Interviewer: An arginine near the end of the target's chain offers a positive charge beside a strand surface rich in threonine and serine. The target is electron transfer flavoprotein subunit beta from Gammaproteobacteria, possibly a single domain of it, and the design is an 80-residue minibinder.

Target sequence: MTFEQIRAIVTGRMTQWAGIPADAVDYPNNPRGPFDPAGKPIWARLADVPGLSSAPEVGIGPCVRRTGIIMIQLFVPSYKGTLAITKAADALVQHFEFYSDQTGPFECYTASASTIGDDGHGWYQVNLSITYRAY

Starting binder: SRKFRRFMSVFRDFQEQVLAELRRTDDVDQVRSKALWMIAQYQQPAQQSKHFSPAEKAEFERQAQELKREIREVVEERHQ

Predicted starting complex, target first:
Amino acid sequence: MTFEQIRAIVTGRMTQWAGIPADAVDYPNNPRGPFDPAGKPIWARLADVPGLSSAPEVGIGPCVRRTGIIMIQLFVPSYKGTLAITKAADALVQHFEFYSDQTGPFECYTASASTIGDDGHGWYQVNLSITYRAY
Amino acid sequence: SRKFRRFMSVFRDFQEQVLAELRRTDDVDQVRSKALWMIAQYQQPAQQSKHFSPAEKAEFERQAQELKREIREVVEERHQ
């Protein structure tokens, strides 16, 4: 499975989650242009962190197994409580944990939320970390 | 549990990839730093998982510490 195929699956899975509006997600190199979070009650940023490859450059073997981490950063306005962001984080954990894609061999495994707190710029942040493997 | 076995399978693949890259890289310290960060990304969700028993979480933690030990050994060999 290629990097482009992984990007497509991860992005597609994120768009299937109905917990926040689609325009409230800041995708990598956002095709909507610069992302403006102003006025949003909740928004997110998505990133993929590819793992280290064990396959040699010559490609010997039946397939290259890629491992990696999906990072989702959630944000709500500072000093407005944590109910919305904790509910969103729980929903995203359920949406991604142990997800299997039907179109290719892509699997998510564990998902967890970690509180980051106030970012110093008016946002309260929670991060999700999701482990995956692609064949 | 089946979910734990699947998670351990992906961690084993990650472990193989880390150790192979540490033996062949031109920048051992950079690869070590990335590997330690990625181990933490497996540890955090495993400890929080509602799908793993306490015994399974403890077994994973042992494997994570063993990988950290293996990384240290390879890095030490590369610096000799």

How do they meet?

Designer: Every structure and binding outcome here is a prediction from a computed interface, not a measurement. That arginine is target R133, which meets S9 and D13 on the binder's first helix. The second helix lies across the target's strands, and the binder loop after it reaches target E97 and F98. We compare each step with the baseline, the best design so far.

Interviewer: Would E21F make the binder better?

Designer: Probably not; it looks worse. Binder E21, on the first helix, only grazes target L52 and S53, while phenylalanine rests against target A55. That small contact may not repay replacing a charge with a greasy ring at the interface's edge.

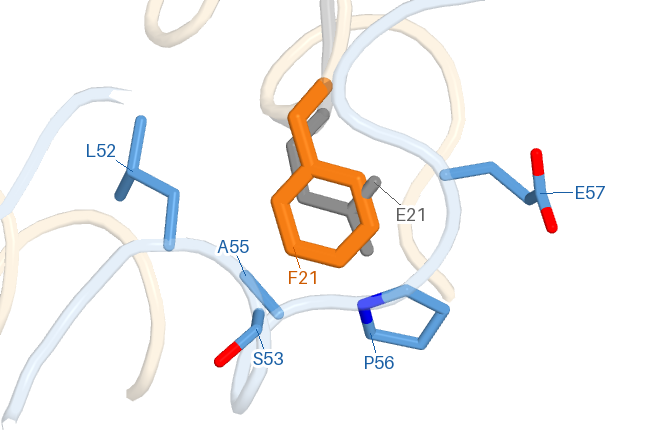
E21F near target L52, S53 and A55, with the old side chain gray, the new one orange and target residues blue. The close-ups each come from a single predicted structure, whose polar contacts are dashed; some don't hold up in repeat predictions, and the text doesn't count them.

Interviewer: Does the E16D variant bind less well than the baseline?

Designer: No, it is predicted to bind about as well. Neither acid at this first-helix position holds a lasting contact with the target, so shortening it seems to matter little. We keep E16.

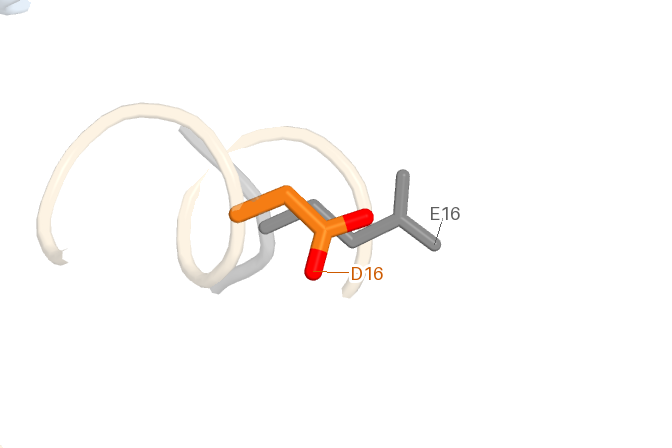
E16D, with no target residue close enough to draw.

Interviewer: Would you expect P45S to loosen the binder's hold?

Designer: No, the predicted hold tightens greatly. Proline in the second helix lies against target T110, A111 and S112. Serine keeps T110 and A111 and adds a hydrogen bond to T110, while binder W37 and Y42 gain contact with target I69, and M38 with G68. A small hydroxyl suits this polar strand, and removing proline may let the helix settle. P45S enters the baseline.

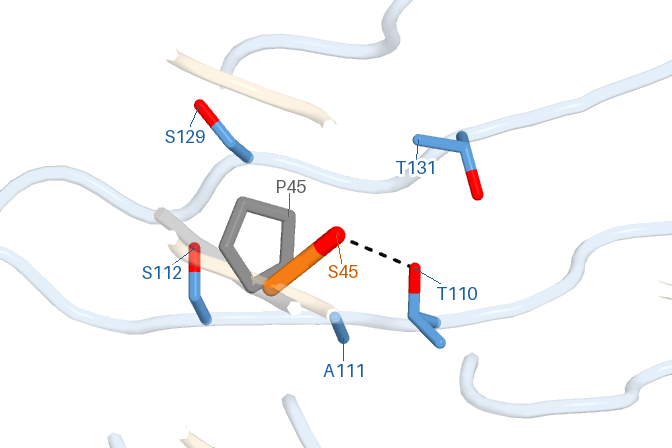
P45S beside target T110, A111 and S112.

Interviewer: Would K34I improve on that?

Designer: Probably not; it looks essentially unchanged. Lysine and isoleucine both touch target L52 from the second helix, suggesting that either one's hydrocarbon portion can serve. K34 stays.

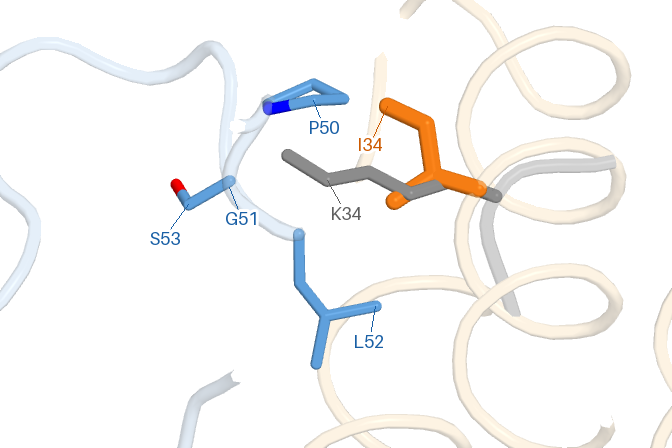
K34I near target P50, G51 and L52.

Interviewer: Does V10W/S45N bind less well than the baseline?

Designer: Yes, far less well in the prediction. Tryptophan keeps valine's contacts with target T67, Y109 and R133, adding T131 and a hydrogen bond to the Y132 backbone. Asparagine hydrogen-bonds to the backbone at target T110, S112 and S129. Yet binder S9 loses its backbone bond to R133, and M38 leaves target G51 and G68. The larger side chains may displace the helices, though neither can be blamed alone.

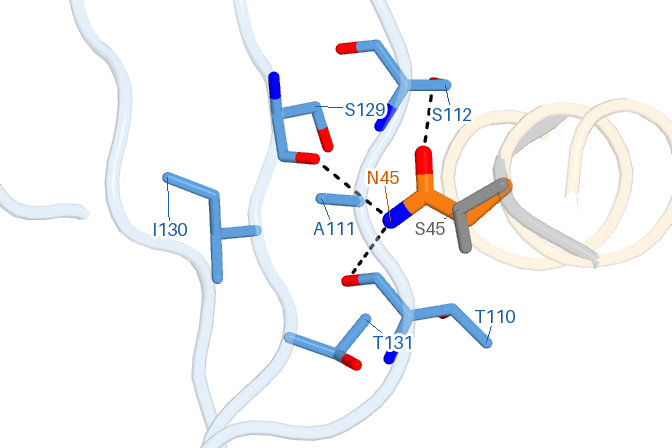
S45N beside target T110, A111, S112 and S129.

Interviewer: Would you expect R24Y to loosen the hold?

Designer: No, the modelled hold is about the same. Arginine, late in the first helix, merely brushes target S54 and A55, and tyrosine finds no stable partner. The position seems peripheral, and R24 remains.

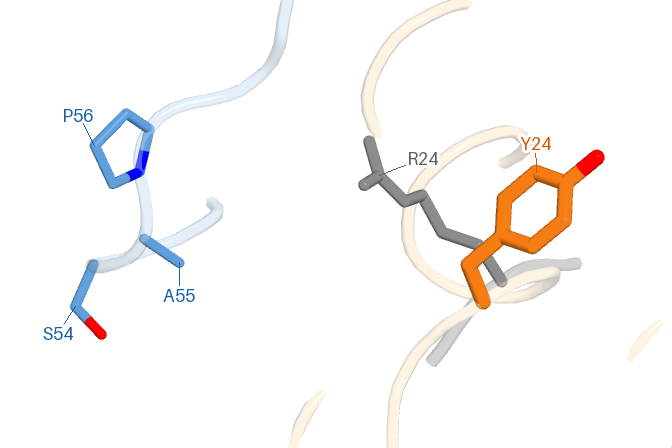
R24Y near target S54, A55 and P56.

Interviewer: Would F7L/F14L make the binder better?

Designer: Probably, yes. Both are in the first helix, and each leucine does what its phenylalanine does: position 7 sits against target T110, and position 14 skims T67. Binder S45 gains target S112, while V10 loses T67, and M38 and Y42 lose I69. Smaller hydrophobic residues might seat the helices more comfortably, but the contacts don't clearly explain the gain. Both substitutions join P45S in the baseline, with the credit undivided.

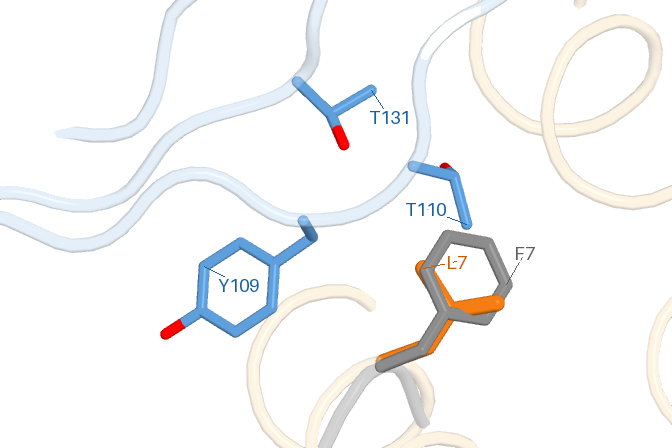
F7L beside target Y109, T110 and T131.

Interviewer: Does Y42M bind less well than this baseline?

Designer: Yes, predicted binding is much weaker. Methionine still reaches target T131 from the second helix, as tyrosine does, but binder S45 loses its hydrogen bond to T110, and V31 and M38 lose target L52 and G51 respectively. A rigid ring may support this arrangement better than a flexible chain.

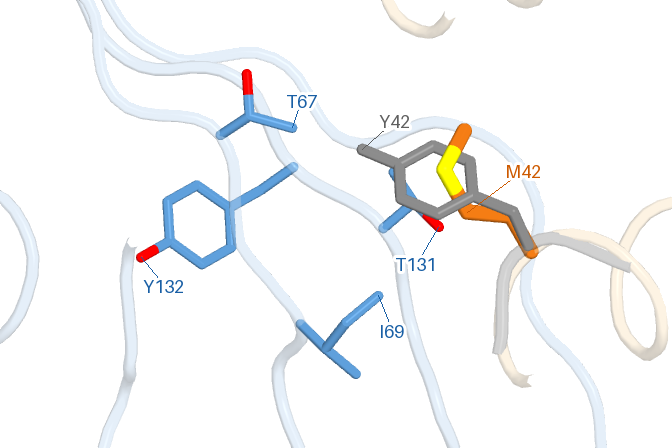
Y42M among target T67, I69, T131 and Y132.

Interviewer: Would you expect E21N to loosen the hold?

Designer: Yes, the computed hold loosens. Asparagine, like glutamate, has only glancing contact with target L52 and S53, but binder V31 and K34 come away from L52. Both replacements at 21 remove a negative charge, which might matter, although no salt bridge explains it.

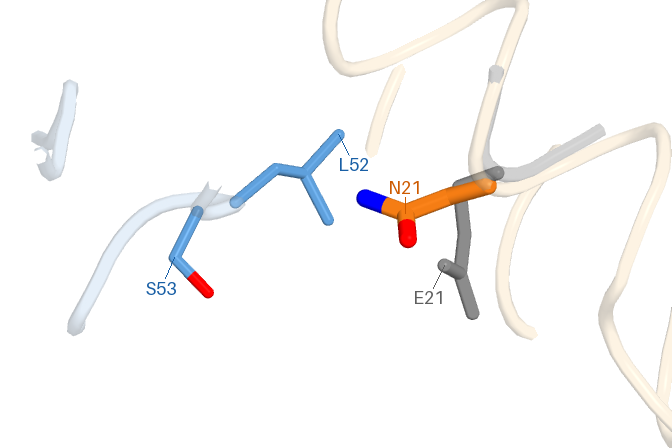
E21N near target L52 and S53.

Interviewer: Would V18A/K34L make the binder better?

Designer: Probably not; it looks worse. Binder V18 presses against target L52, which alanine scarcely reaches. Leucine at 34 keeps L52 but gives up lysine's contact with G51 and the hydrogen bond it makes to the P50 backbone in this baseline. Binder V31 also loses L52. A weaker grip on that stretch is plausible, but the substitutions' effects can't be separated.

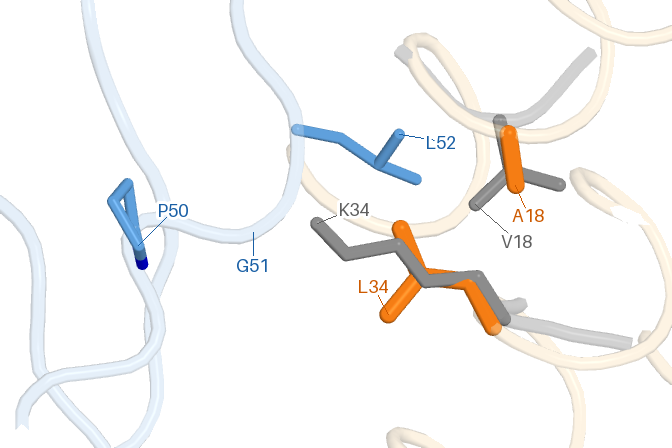
V18A/K34L around target P50, G51 and L52.

Interviewer: Does A35F/Q48V bind less well than the baseline?

Designer: Yes, far less well, as modelled. Both lie in the second helix. Phenylalanine turns alanine's faint contact with target L52 into a firm one, but binder V18 and V31 lose L52, and K34 loses its bond to P50. Valine keeps glutamine's contact with target S112 but not its hydrogen bond to the A113 backbone. Crowding, the lost polar group or both could be responsible.

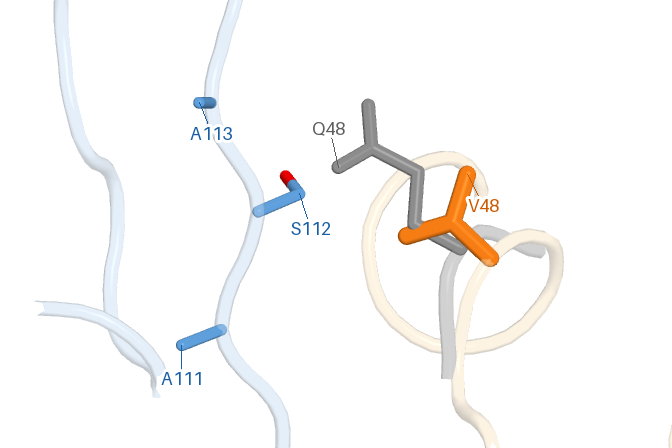
Q48V beside target A111, S112 and A113.

Interviewer: Would you expect L7W/S9N to loosen the hold?

Designer: Yes, I'd expect it to loosen greatly. Tryptophan spreads beyond leucine's contact with target T110 to Y109 and T131. Asparagine, however, loses the hydrogen bonds that serine and its backbone make to target R133, and binder R6 leaves Y109. The extra surface apparently fails to compensate, though either substitution could be disturbing the helix.

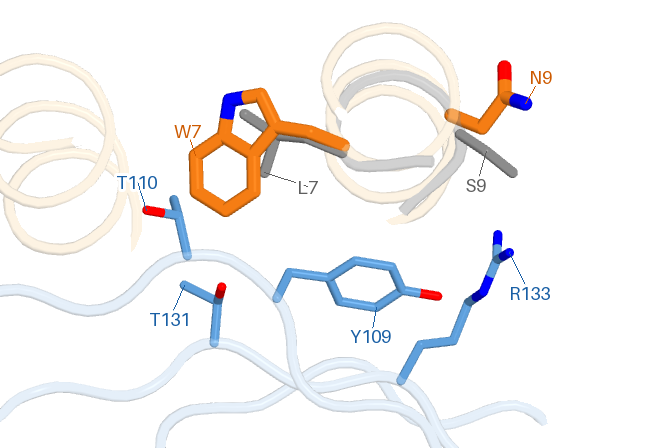
L7W/S9N near target Y109, T110, T131 and R133.

Interviewer: Would V10I make the binder better?

Designer: Probably not; it looks far worse. Isoleucine meets target Y109 and R133 just as valine does, but neighboring binder S9 loses its backbone bond to R133, as in the variant carrying W10. I infer a tight space where even one extra carbon shifts the helix.

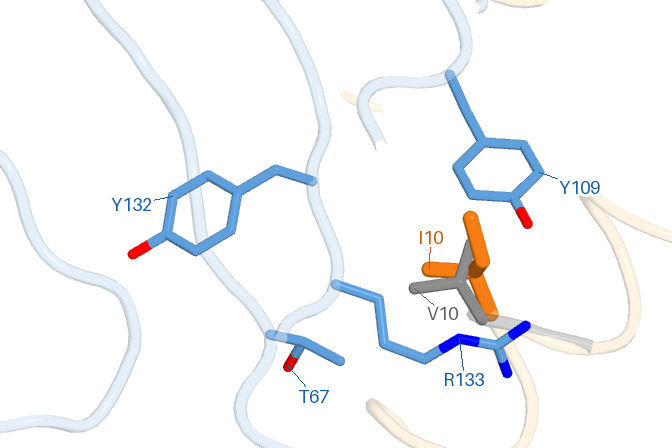
V10I among target T67, Y109, Y132 and R133.

Interviewer: Does A40S bind less well than the baseline?

Designer: No, predicted binding is about equal. Neither alanine nor serine at this second-helix position engages the target consistently, so the hydroxyl has no evident partner there. A40 stays.

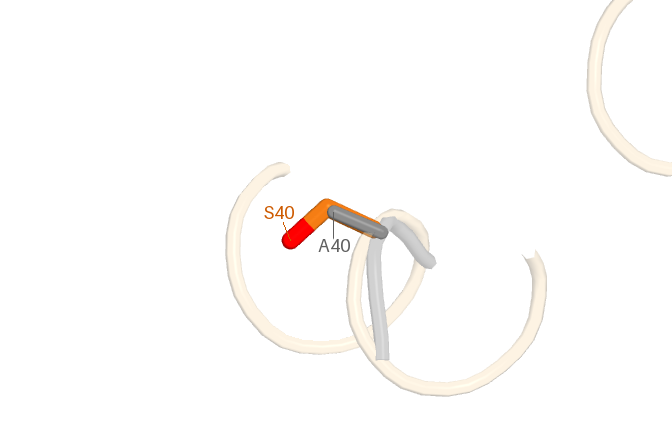
A40S, with no target residue near enough to show.

Interviewer: Would you expect Y42F to loosen the hold?

Designer: Yes, the predicted hold loosens, though less than with methionine. Phenylalanine keeps target T131 and adds T67 and I69, while binder V31 loses L52. The ring seems to preserve part of tyrosine's contribution. The hydroxyl appears to matter too, although no hydrogen bond from it explains why.

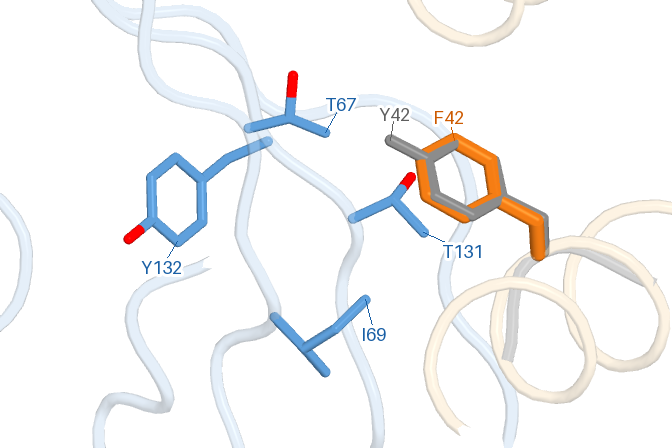
Y42F among target T67, I69, T131 and Y132.

Interviewer: Would Y42R make the binder better?

Designer: Probably not; it looks far worse. Arginine keeps target T131 and hydrogen-bonds to the backbone of G68 and Y132. But binder S9 loses its backbone bond to R133, V31 loses L52 and K34 loses G51. A long, charged chain seems a poor replacement for the ring, even with new bonds.

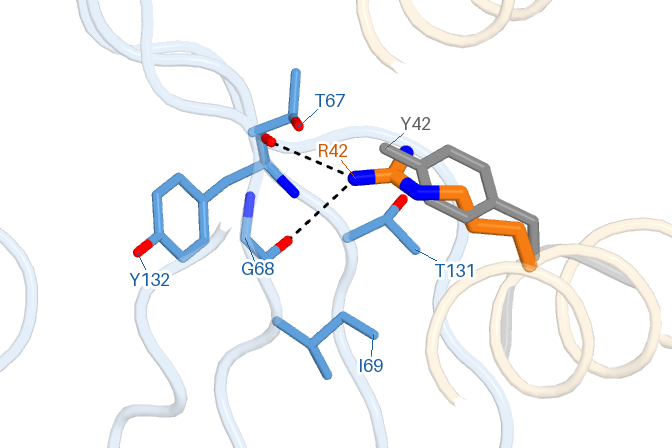
Y42R beside target G68, T131 and Y132.

Interviewer: Does S49Q bind less well than the baseline?

Designer: No, about as well in the prediction. This binder loop serine hardly reaches target T110, whereas glutamine rests against it and hydrogen-bonds to E97. Meanwhile binder H51 loses its own bond to E97 and its contact with F98. It looks like an even trade, and S49 stays.

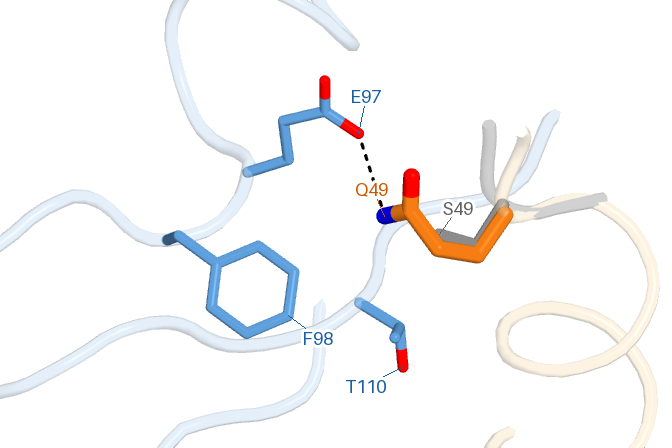
S49Q near target E97, F98 and T110.

Interviewer: Which design comes out best overall?

Designer: The one carrying F7L/F14L/P45S. It is predicted to bind far better than the start, with a confidently modelled interface.

Its sequence is: SRKFRRLMSVFRDLQEQVLAELRRTDDVDQVRSKALWMIAQYQQSAQQSKHFSPAEKAEFERQAQELKREIREVVEERHQ

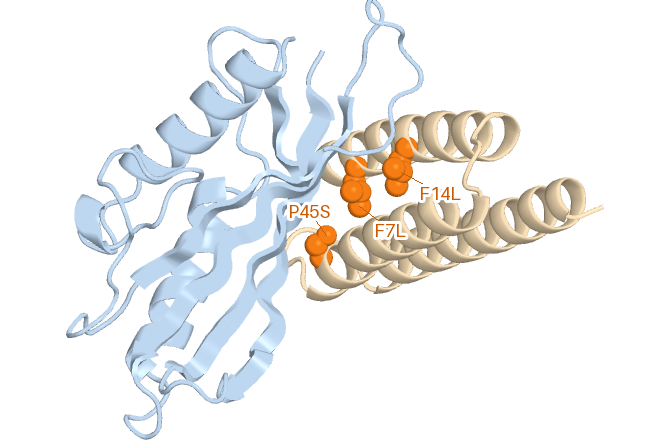
The final complex, with the target pale blue, the binder pale orange and side chains that differ from the start as orange spheres.

Interviewer: What does this target want from a binder?

Designer: On the binder's first helix, the predictions favor a compact valine at 10 against target Y109 and R133, serine at 9 bonding to R133, and leucines at 7 and 14, judged as a pair. Binder D13 forms salt bridges with R65 and R133, and Q17 bonds to R65 and T67, though neither is varied here.

On the second helix, they favor a small hydroxyl at 45 for target T110 and tyrosine at 42 over T131. In the final model, binder Q41, Q44 and Q48 supply hydrogen bonds to the polar strands, W37 covers target V49, I69 and M71, and V18, V31 and K34 gather around L52. Binder H51 and F52 meet target F98.

The predictions discourage proline at 45, extra bulk at 10, and replacing Y42 or E21, while the substitutions at 16, 24, 40 and 49 make little difference. Above all, they warn against gaining local contacts at the expense of those around target R133, T110 and L52.